The target was the transcriptional regulator MraZ from Bacteroidota: MIRFSAKHSALIDDKGRVVLPSSLKKAMGELADLPLVIEKDIYKPCLNIFPEKYWNQRLELIERQLNQFDEEDDDLLADIYENYTTVTMAPNGRINIPADFMEYAGISREVVFIGKGKSIRMWDEAQYNTAREGRKPLREMFRERLGNNPENSEG

The starting design was a 63-residue minibinder: MITYEELKQISESMTIFEFSDWLDRLLKEEKKKGASKADLKKLRYMYVRIALTQDFEYDDNYV

The predicted pose of the binder on its target:
Amino acid sequence: MIRFSAKHSALIDDKGRVVLPSSLKKAMGELADLPLVIEKDIYKPCLNIFPEKYWNQRLELIERQLNQFDEEDDDLLADIYENYTTVTMAPNGRINIPADFMEYAGISREVVFIGKGKSIRMWDEAQYNTAREGRKPLREMFRERLGNNPENSEG
Amino acid sequence: MITYEELKQISESMTIFEFSDWLDRLLKEEKKKGASKADLKKLRYMYVRIALTQDFEYDDNYV
């Protein structure tokens, strides 16, 4: 069972070449030799990376709900298809990020990969740090979600 | 009719296949209640939005 985890730093060059961290490549097992999908995240200025096998399951179920003969549905399908691309990973772990995907995510040179279970998120490091600033450590987030912890009580 | 937030909350306890099946049942029930084609389309679009944005479990053996 594949499960991507942890934060990993890397460098990307001006041609979009970046080496996937070895632990993430290892976690893919046999899927490392099969295509990957790079998707522009809908909400955040980052990229999502899926084994194509997982991406296809999601896309197939979405396609079942849309009718290509409906003009609005066809436009939505076109937007979905334009929002991702397929890449293959070289034996050394290198992948090529297309220029328009780098531009979308504001990626310059320093990047982070975040394992998210069945997918990997890729950020420009500076943007990741900015987005992270408003988020709390797990212990504090759970205290808030339980609703019982007095704020700032050192308890 | 169910809201986006309610649908999203329900989906968080499901696999992507369970959510797809659940949506199909919801669409049938809303159609029986007289929901318009536009209302059904709104539900489908809420589903598409959730399917594209939420983390789901996938089948490693799916082809």

The site on MraZ centred on a helix bearing Arg58, Leu61, Ile62 and Gln65, flanked by acidic Glu72 and Asp73 and by a surface around Tyr54 and Lys118. The binder met it with its second and third helices and its tail loop. All structures and binding effects described here were computed, not measured. Each variant was compared with the template, the best design up to that point.

## Variant 1

This variant had asparagine in place of Arg44, serine in place of Tyr45, glutamate in place of Asp55 and serine in place of Glu57. Arg44 had touched target Gln65, while Tyr45 lay against target Leu66, Glu72 and Leu76 and hydrogen-bonded to Asp73. Asp55 had paired with target Lys116, and Glu57 was peripheral.

It ranked far lower. Ser45 made no lasting contact, Asn44 only grazed the target, and Glu55 shifted to target Gly117 and Lys118. Losing the tyrosine's contacts probably hurt, though no mutation was isolated.

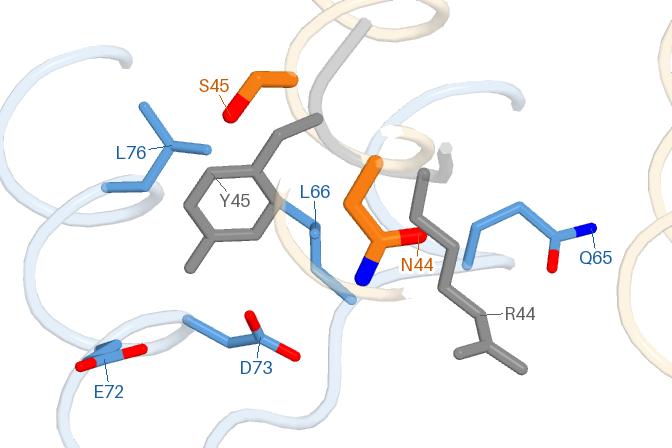
Serine in place of Tyr45 and asparagine in place of Arg44 appear near target Gln65 and Asp73, with old side chains gray, new ones orange and target residues blue. Dashes in these pictures mark polar contacts in a single prediction; the discussion ignores those that don't recur across predictions.

## Variant 2

Valine went in place of Leu52, which had nestled against target Ile42, Ile62 and Ile80, its backbone bonded to Arg58. The mutation was predicted to destabilize the complex greatly. Valine only skimmed this hydrophobic patch, probably being too short to fill it.

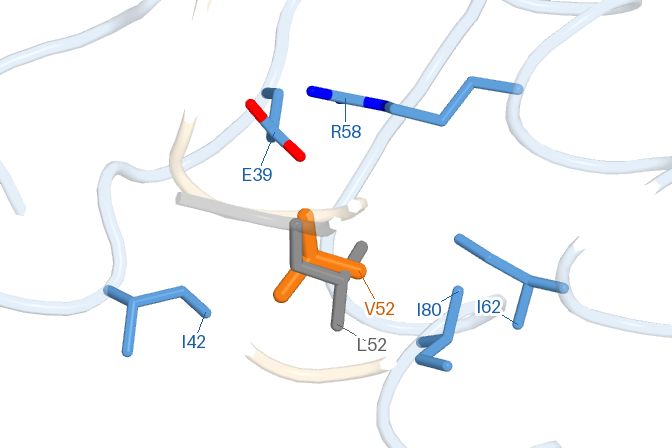
Valine replaces Leu52 near target Ile42, Ile62 and Ile80.

## Variant 3

In the second helix, histidine stood in place of Phe17, which had rested on target Gln57 and Leu61. The ranking hardly moved. Histidine kept both contacts and hydrogen-bonded to the glutamine, suggesting that either flat ring could serve.

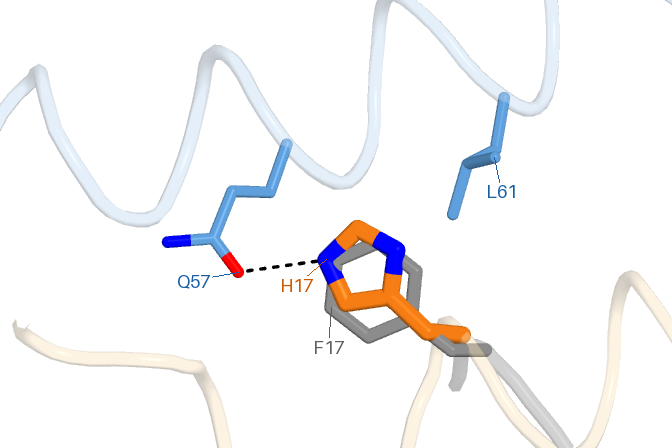
Histidine replaces Phe17 beside target Gln57 and Leu61.

## Variant 4

Arginine in place of Lys41 came with asparagine in place of Tyr58. The lysine had formed salt bridges with target Asp70, Glu72 and Asp73; the tyrosine had touched target Tyr54, Gln57 and Lys118.

The pair ranked about level with the template. Arginine preserved the bridges, while asparagine retained only target Tyr54. A new bridge from binder Arg44 to target Asp73 may have offset the loss.

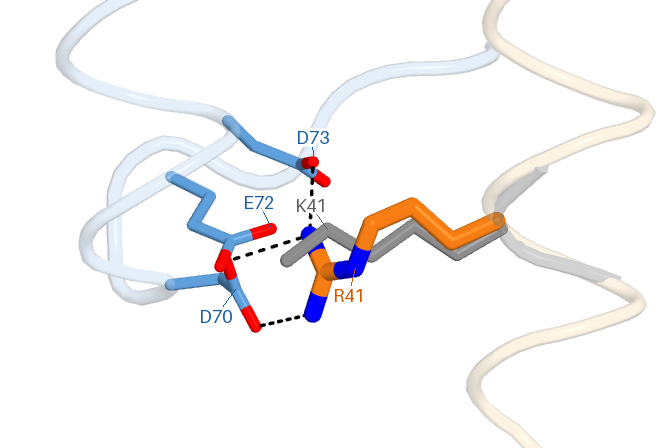
Arginine replaces Lys41 near target Asp70, Glu72 and Asp73.

## Variant 5

Aspartate went in place of Leu52, on the target's isoleucine patch, and alanine in place of Glu57, which had grazed target Arg3 and Lys118. The variant ranked far lower, and its position on MraZ could not be modelled reliably. A charge facing hydrophobic side chains was a plausible cause.

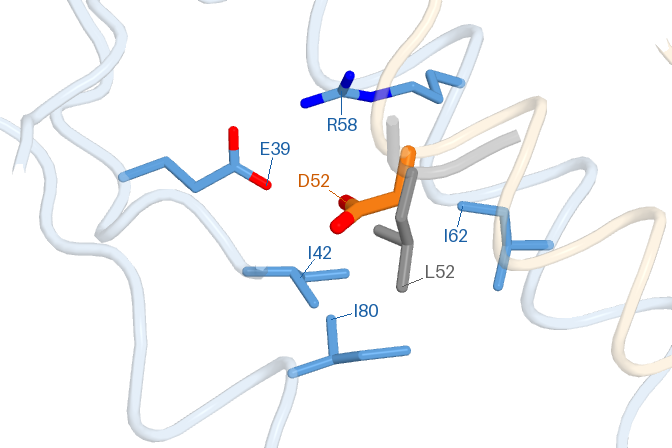
Aspartate replaces Leu52, shown with target Ile42, Ile62 and Ile80.

## Variant 6

The tail received leucine in place of Asp59, whose backbone had hydrogen-bonded to target Gln57. Predicted stability was essentially unchanged. The bond survived, presumably because it needed no particular side chain.

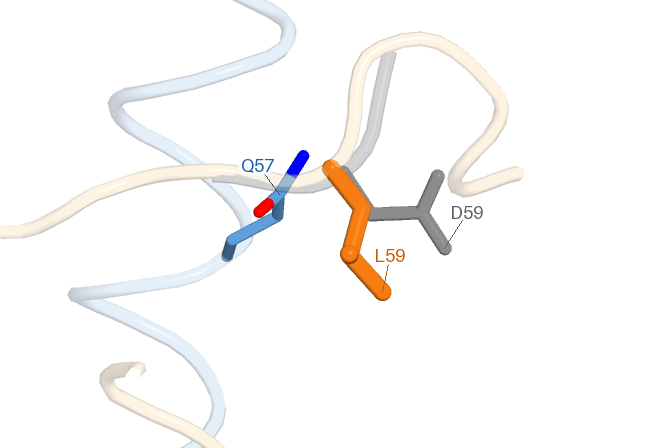
Leucine replaces Asp59 beside target Gln57.

## Variant 7

Threonine was put in place of Leu27, which had only brushed target Gln65. This ranked lower. Threonine had no stable contact, and binder Asp24 lost its hydrogen bond to that glutamine, so leucine may have helped position the second helix.

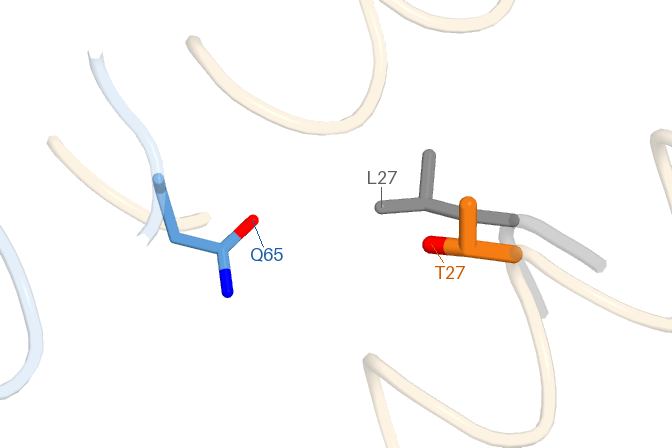
Threonine replaces Leu27 near target Gln65.

## Variant 8

The third helix received phenylalanine in place of Tyr47, a neighbour of target Gln65. The mutation was predicted to stabilize the complex and entered the template. The ring now also reached target Leu61, a nonpolar partner that probably suited it better without the hydroxyl.

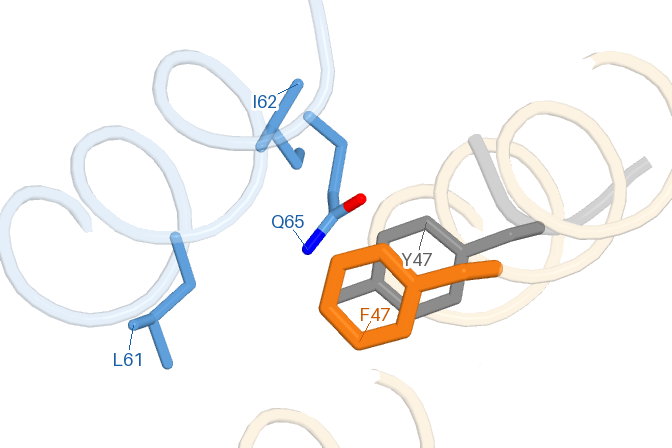
Phenylalanine replaces Tyr47 near target Leu61, Ile62 and Gln65.

## Variant 9

Methionine in place of Arg44 accompanied phenylalanine in place of Tyr45. The old residues had hydrogen-bonded to the target's Gln65 backbone and Asp73, respectively.

A large destabilization was predicted. Methionine touched target Gln65, Leu66 and Phe69, but phenylalanine kept only Leu76. The added nonpolar contact apparently could not repay the missing hydrogen bonds.

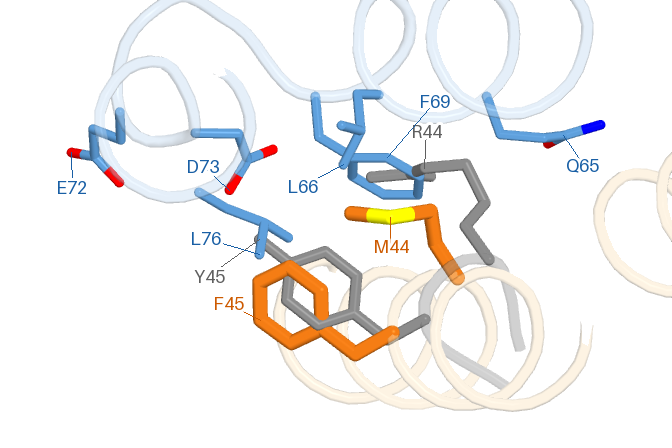
Methionine and phenylalanine replace Arg44 and Tyr45 near target Gln65, Asp73 and Leu76.

## Variant 10

This variant combined lysine in place of Leu27, phenylalanine in place of Tyr45, serine in place of Asp55 and methionine in place of Tyr58. Their target partners had included Gln65, Asp73, Lys116 and Tyr54, respectively.

It ranked much lower. Lys27 gained a hydrogen bond to target Gln65 and Met58 kept the tyrosine's partners, but Phe45 could not bond to target Asp73 and Ser55 lost the salt bridge. Those polar losses may have dominated.

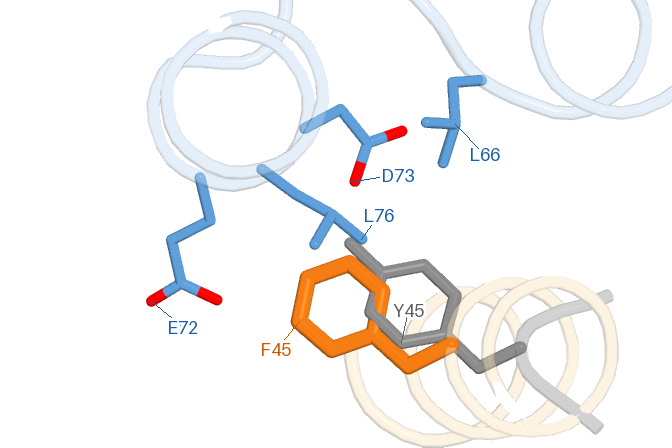
Phenylalanine replaces Tyr45 near target Glu72, Asp73 and Leu76.

## Variant 11

Tryptophan went in place of Ile16, which had leaned on target Leu61. The complex was predicted to be strongly destabilized. Although tryptophan also reached target Arg58, that residue lost its bond to the backbone of binder Leu52. The bulky ring probably unsettled neighbouring contacts.

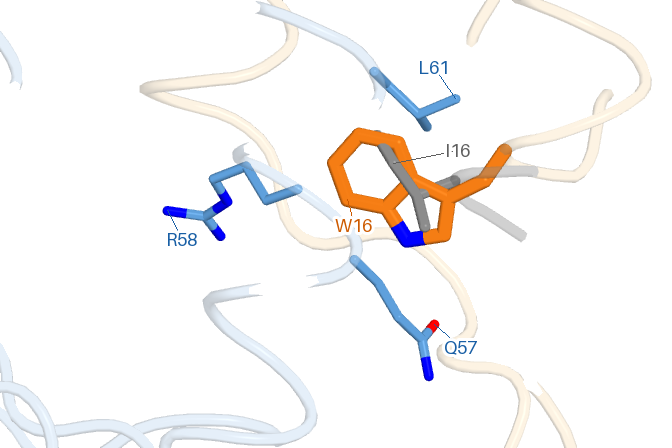
Tryptophan replaces Ile16 near target Arg58 and Leu61.

## Variant 12

The mutations were leucine in place of Phe17, isoleucine in place of Val48, and valine in place of both Leu52 and Tyr58. On the target, the two aromatics had shared Gln57, while the other two had shared Ile62.

The variant ranked far lower. Ile48 added target Leu76, but the other positions all shed contacts, with Val52 losing target Ile62 and Ile80. Since that mutation had been costly alone, it likely contributed here.

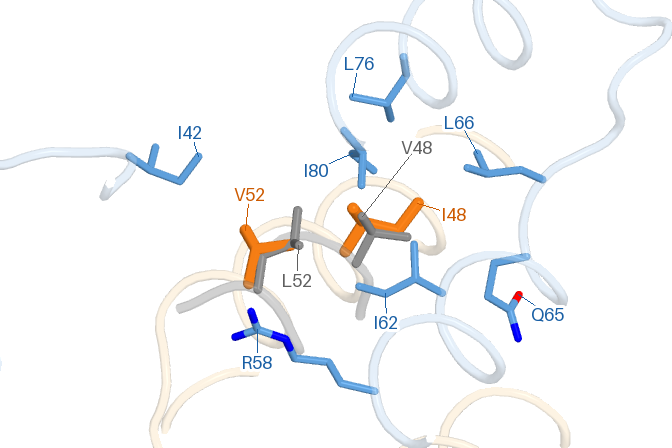
Isoleucine and valine replace Val48 and Leu52 near target Ile42, Ile62 and Leu76.

## Variant 13

Histidine in place of Tyr45 was paired with isoleucine in place of Ala51. The tyrosine had bonded to target Asp73; the alanine had touched target Ile62 and made a backbone bond to Arg58.

Together they ranked higher, and both joined the template. Histidine covered less of the target but, unlike serine or phenylalanine, kept a hydrogen bond to Asp73. Isoleucine added packing against target Arg58, and binder Glu57 gained a salt bridge to target Arg3. Fuller packing with the polar link preserved was a likely explanation, though neither mutation was tested alone.

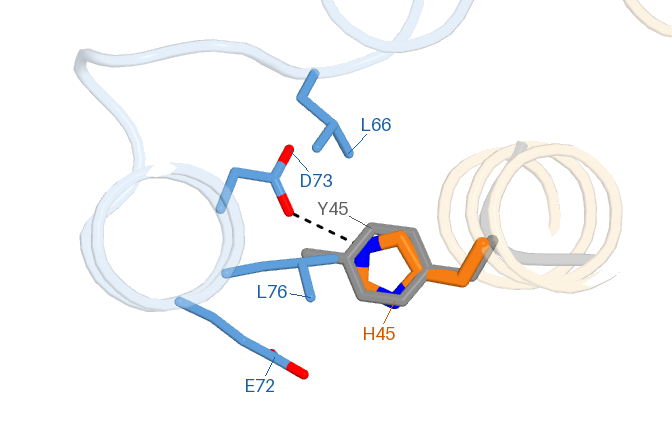
Histidine replaces Tyr45 beside target Glu72 and Asp73.

## Variant 14

This variant carried threonine in place of Phe47, tyrosine in place of both Ile51 and Phe56, and glutamine in place of Asn61. Phe47 had covered target Leu61 and Gln65, and Ile51 target Arg58 and Ile62; the two tail residues had scarcely reached MraZ.

It ranked much lower. Thr47 lost target Leu61, and Tyr51 reached that leucine but gave up Arg58, backbone bond included. The tail positions stayed marginal, pointing to the helix mutations as the likelier cause.

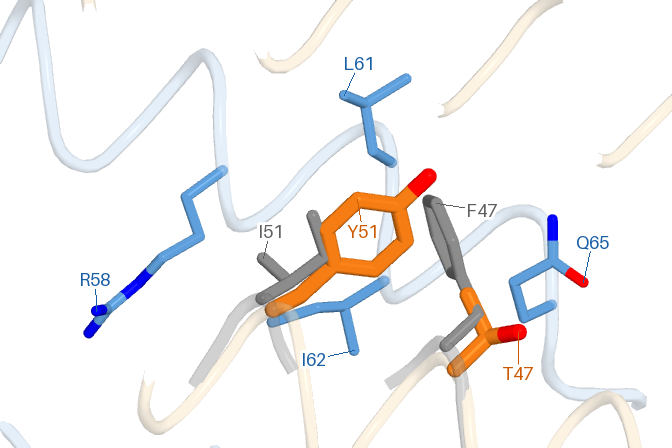
Threonine and tyrosine replace Phe47 and Ile51 near target Arg58, Leu61 and Gln65.

## Variant 15

Phenylalanine stood in place of Tyr58, which had lain among target Tyr54, Gln57, Arg58 and Lys118. Removing the hydroxyl was predicted to destabilize the complex. The ring kept all those neighbours, so the contacts did not explain the result.

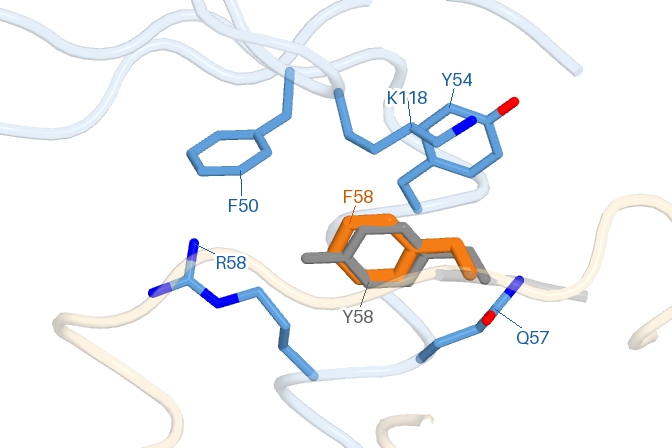
Phenylalanine replaces Tyr58 among target Tyr54, Gln57, Arg58 and Lys118.

## Variant 16

The first helix received lysine in place of Ser13, which had no regular target partner. The ranking stayed about the same. Lysine found no partner either, consistent with a position outside the interface.

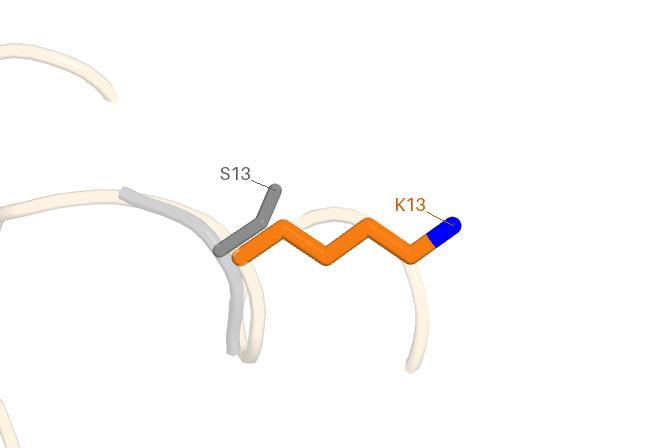
Lysine replaces Ser13, with no target residue near enough to draw.

## Variant 17

Alanine in place of Gln9 came with phenylalanine in place of Leu23, asparagine in place of Arg49 and glutamate in place of Asp60. Gln9 had lacked a partner, Leu23 had touched target Gln65, Arg49 had bonded to target Tyr43, and Asp60 to target Lys53 and Tyr54.

The combination ranked higher and became the template. Those contacts persisted, binder Glu60 formed a salt bridge with target Lys118, and binder Tyr62 reached target Asn56. Aspartate had made that bridge in the starting design but not in the preceding template. Glutamate's longer reach may have helped, although its share could not be separated.

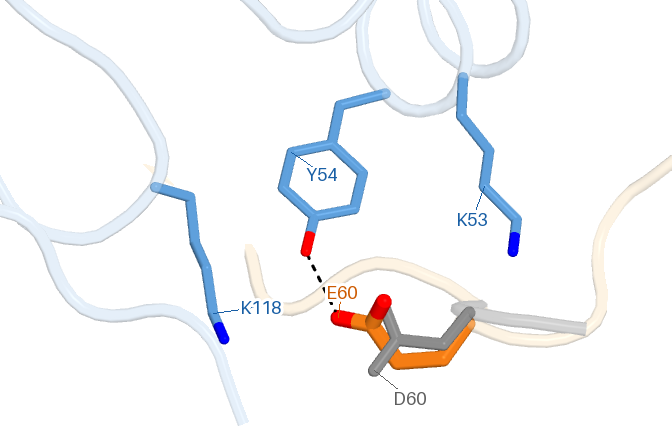
Glutamate replaces Asp60 near target Lys53, Tyr54 and Lys118.

## Variant 18

Isoleucine went in place of Glu57, which had paired with target Arg3 and Lys118, and tryptophan in place of Tyr58, which had touched target Tyr54, Gln57, Arg58 and Lys118.

The variant ranked lower. Isoleucine lost the salt bridges, tryptophan kept only target Lys118, and binder Asp59 and Glu60 lost their hydrogen bonds. Removing charge while adding bulk probably displaced the tail.

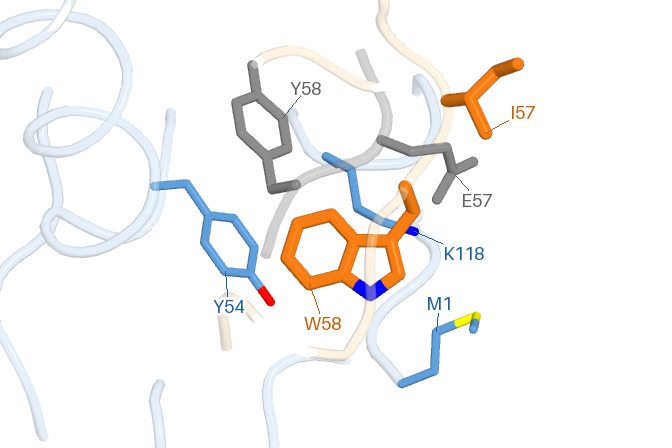
Isoleucine and tryptophan replace Glu57 and Tyr58 near target Tyr54 and Lys118, with the old binder laid onto the new pose.

## What the predictions favored

The best design was variant 17, which ranked far higher than the start: MITYEELKAISESMTIFEFSDWFDRLLKEEKKKGASKADLKKLRHMFVNIILTQDFEYDENYV

It carried Ala9, Phe23, His45, Phe47, Asn49, Ile51 and Glu60, and its interface was modelled with confidence.

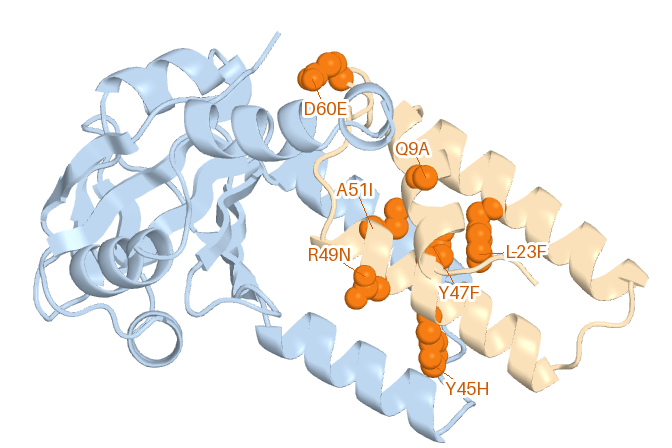
The whole final complex shows MraZ in pale blue and the binder in pale orange, with mutated side chains as orange spheres.

The predictions favored a closely fitted hydrophobic core: binder Leu52 against target Ile62 and Ile80, with binder Ile16, Phe47, Val48 and Ile51 along the target helix and a ring at position 17. At the acidic edge, they favored a positive charge at binder position 41 and a side chain at 45 able to hydrogen-bond to target Asp73. In the tail, the preferred arrangement placed Tyr58 between glutamates at 57 and 60, facing target Tyr54, Arg3 and Lys118.

The clearest things to avoid were shortening binder Leu52, putting tryptophan at 16 or threonine at 27, and removing the hydroxyl of Tyr58. Every variant that lost position 45's hydrogen bonding also ranked far lower, though each carried other mutations.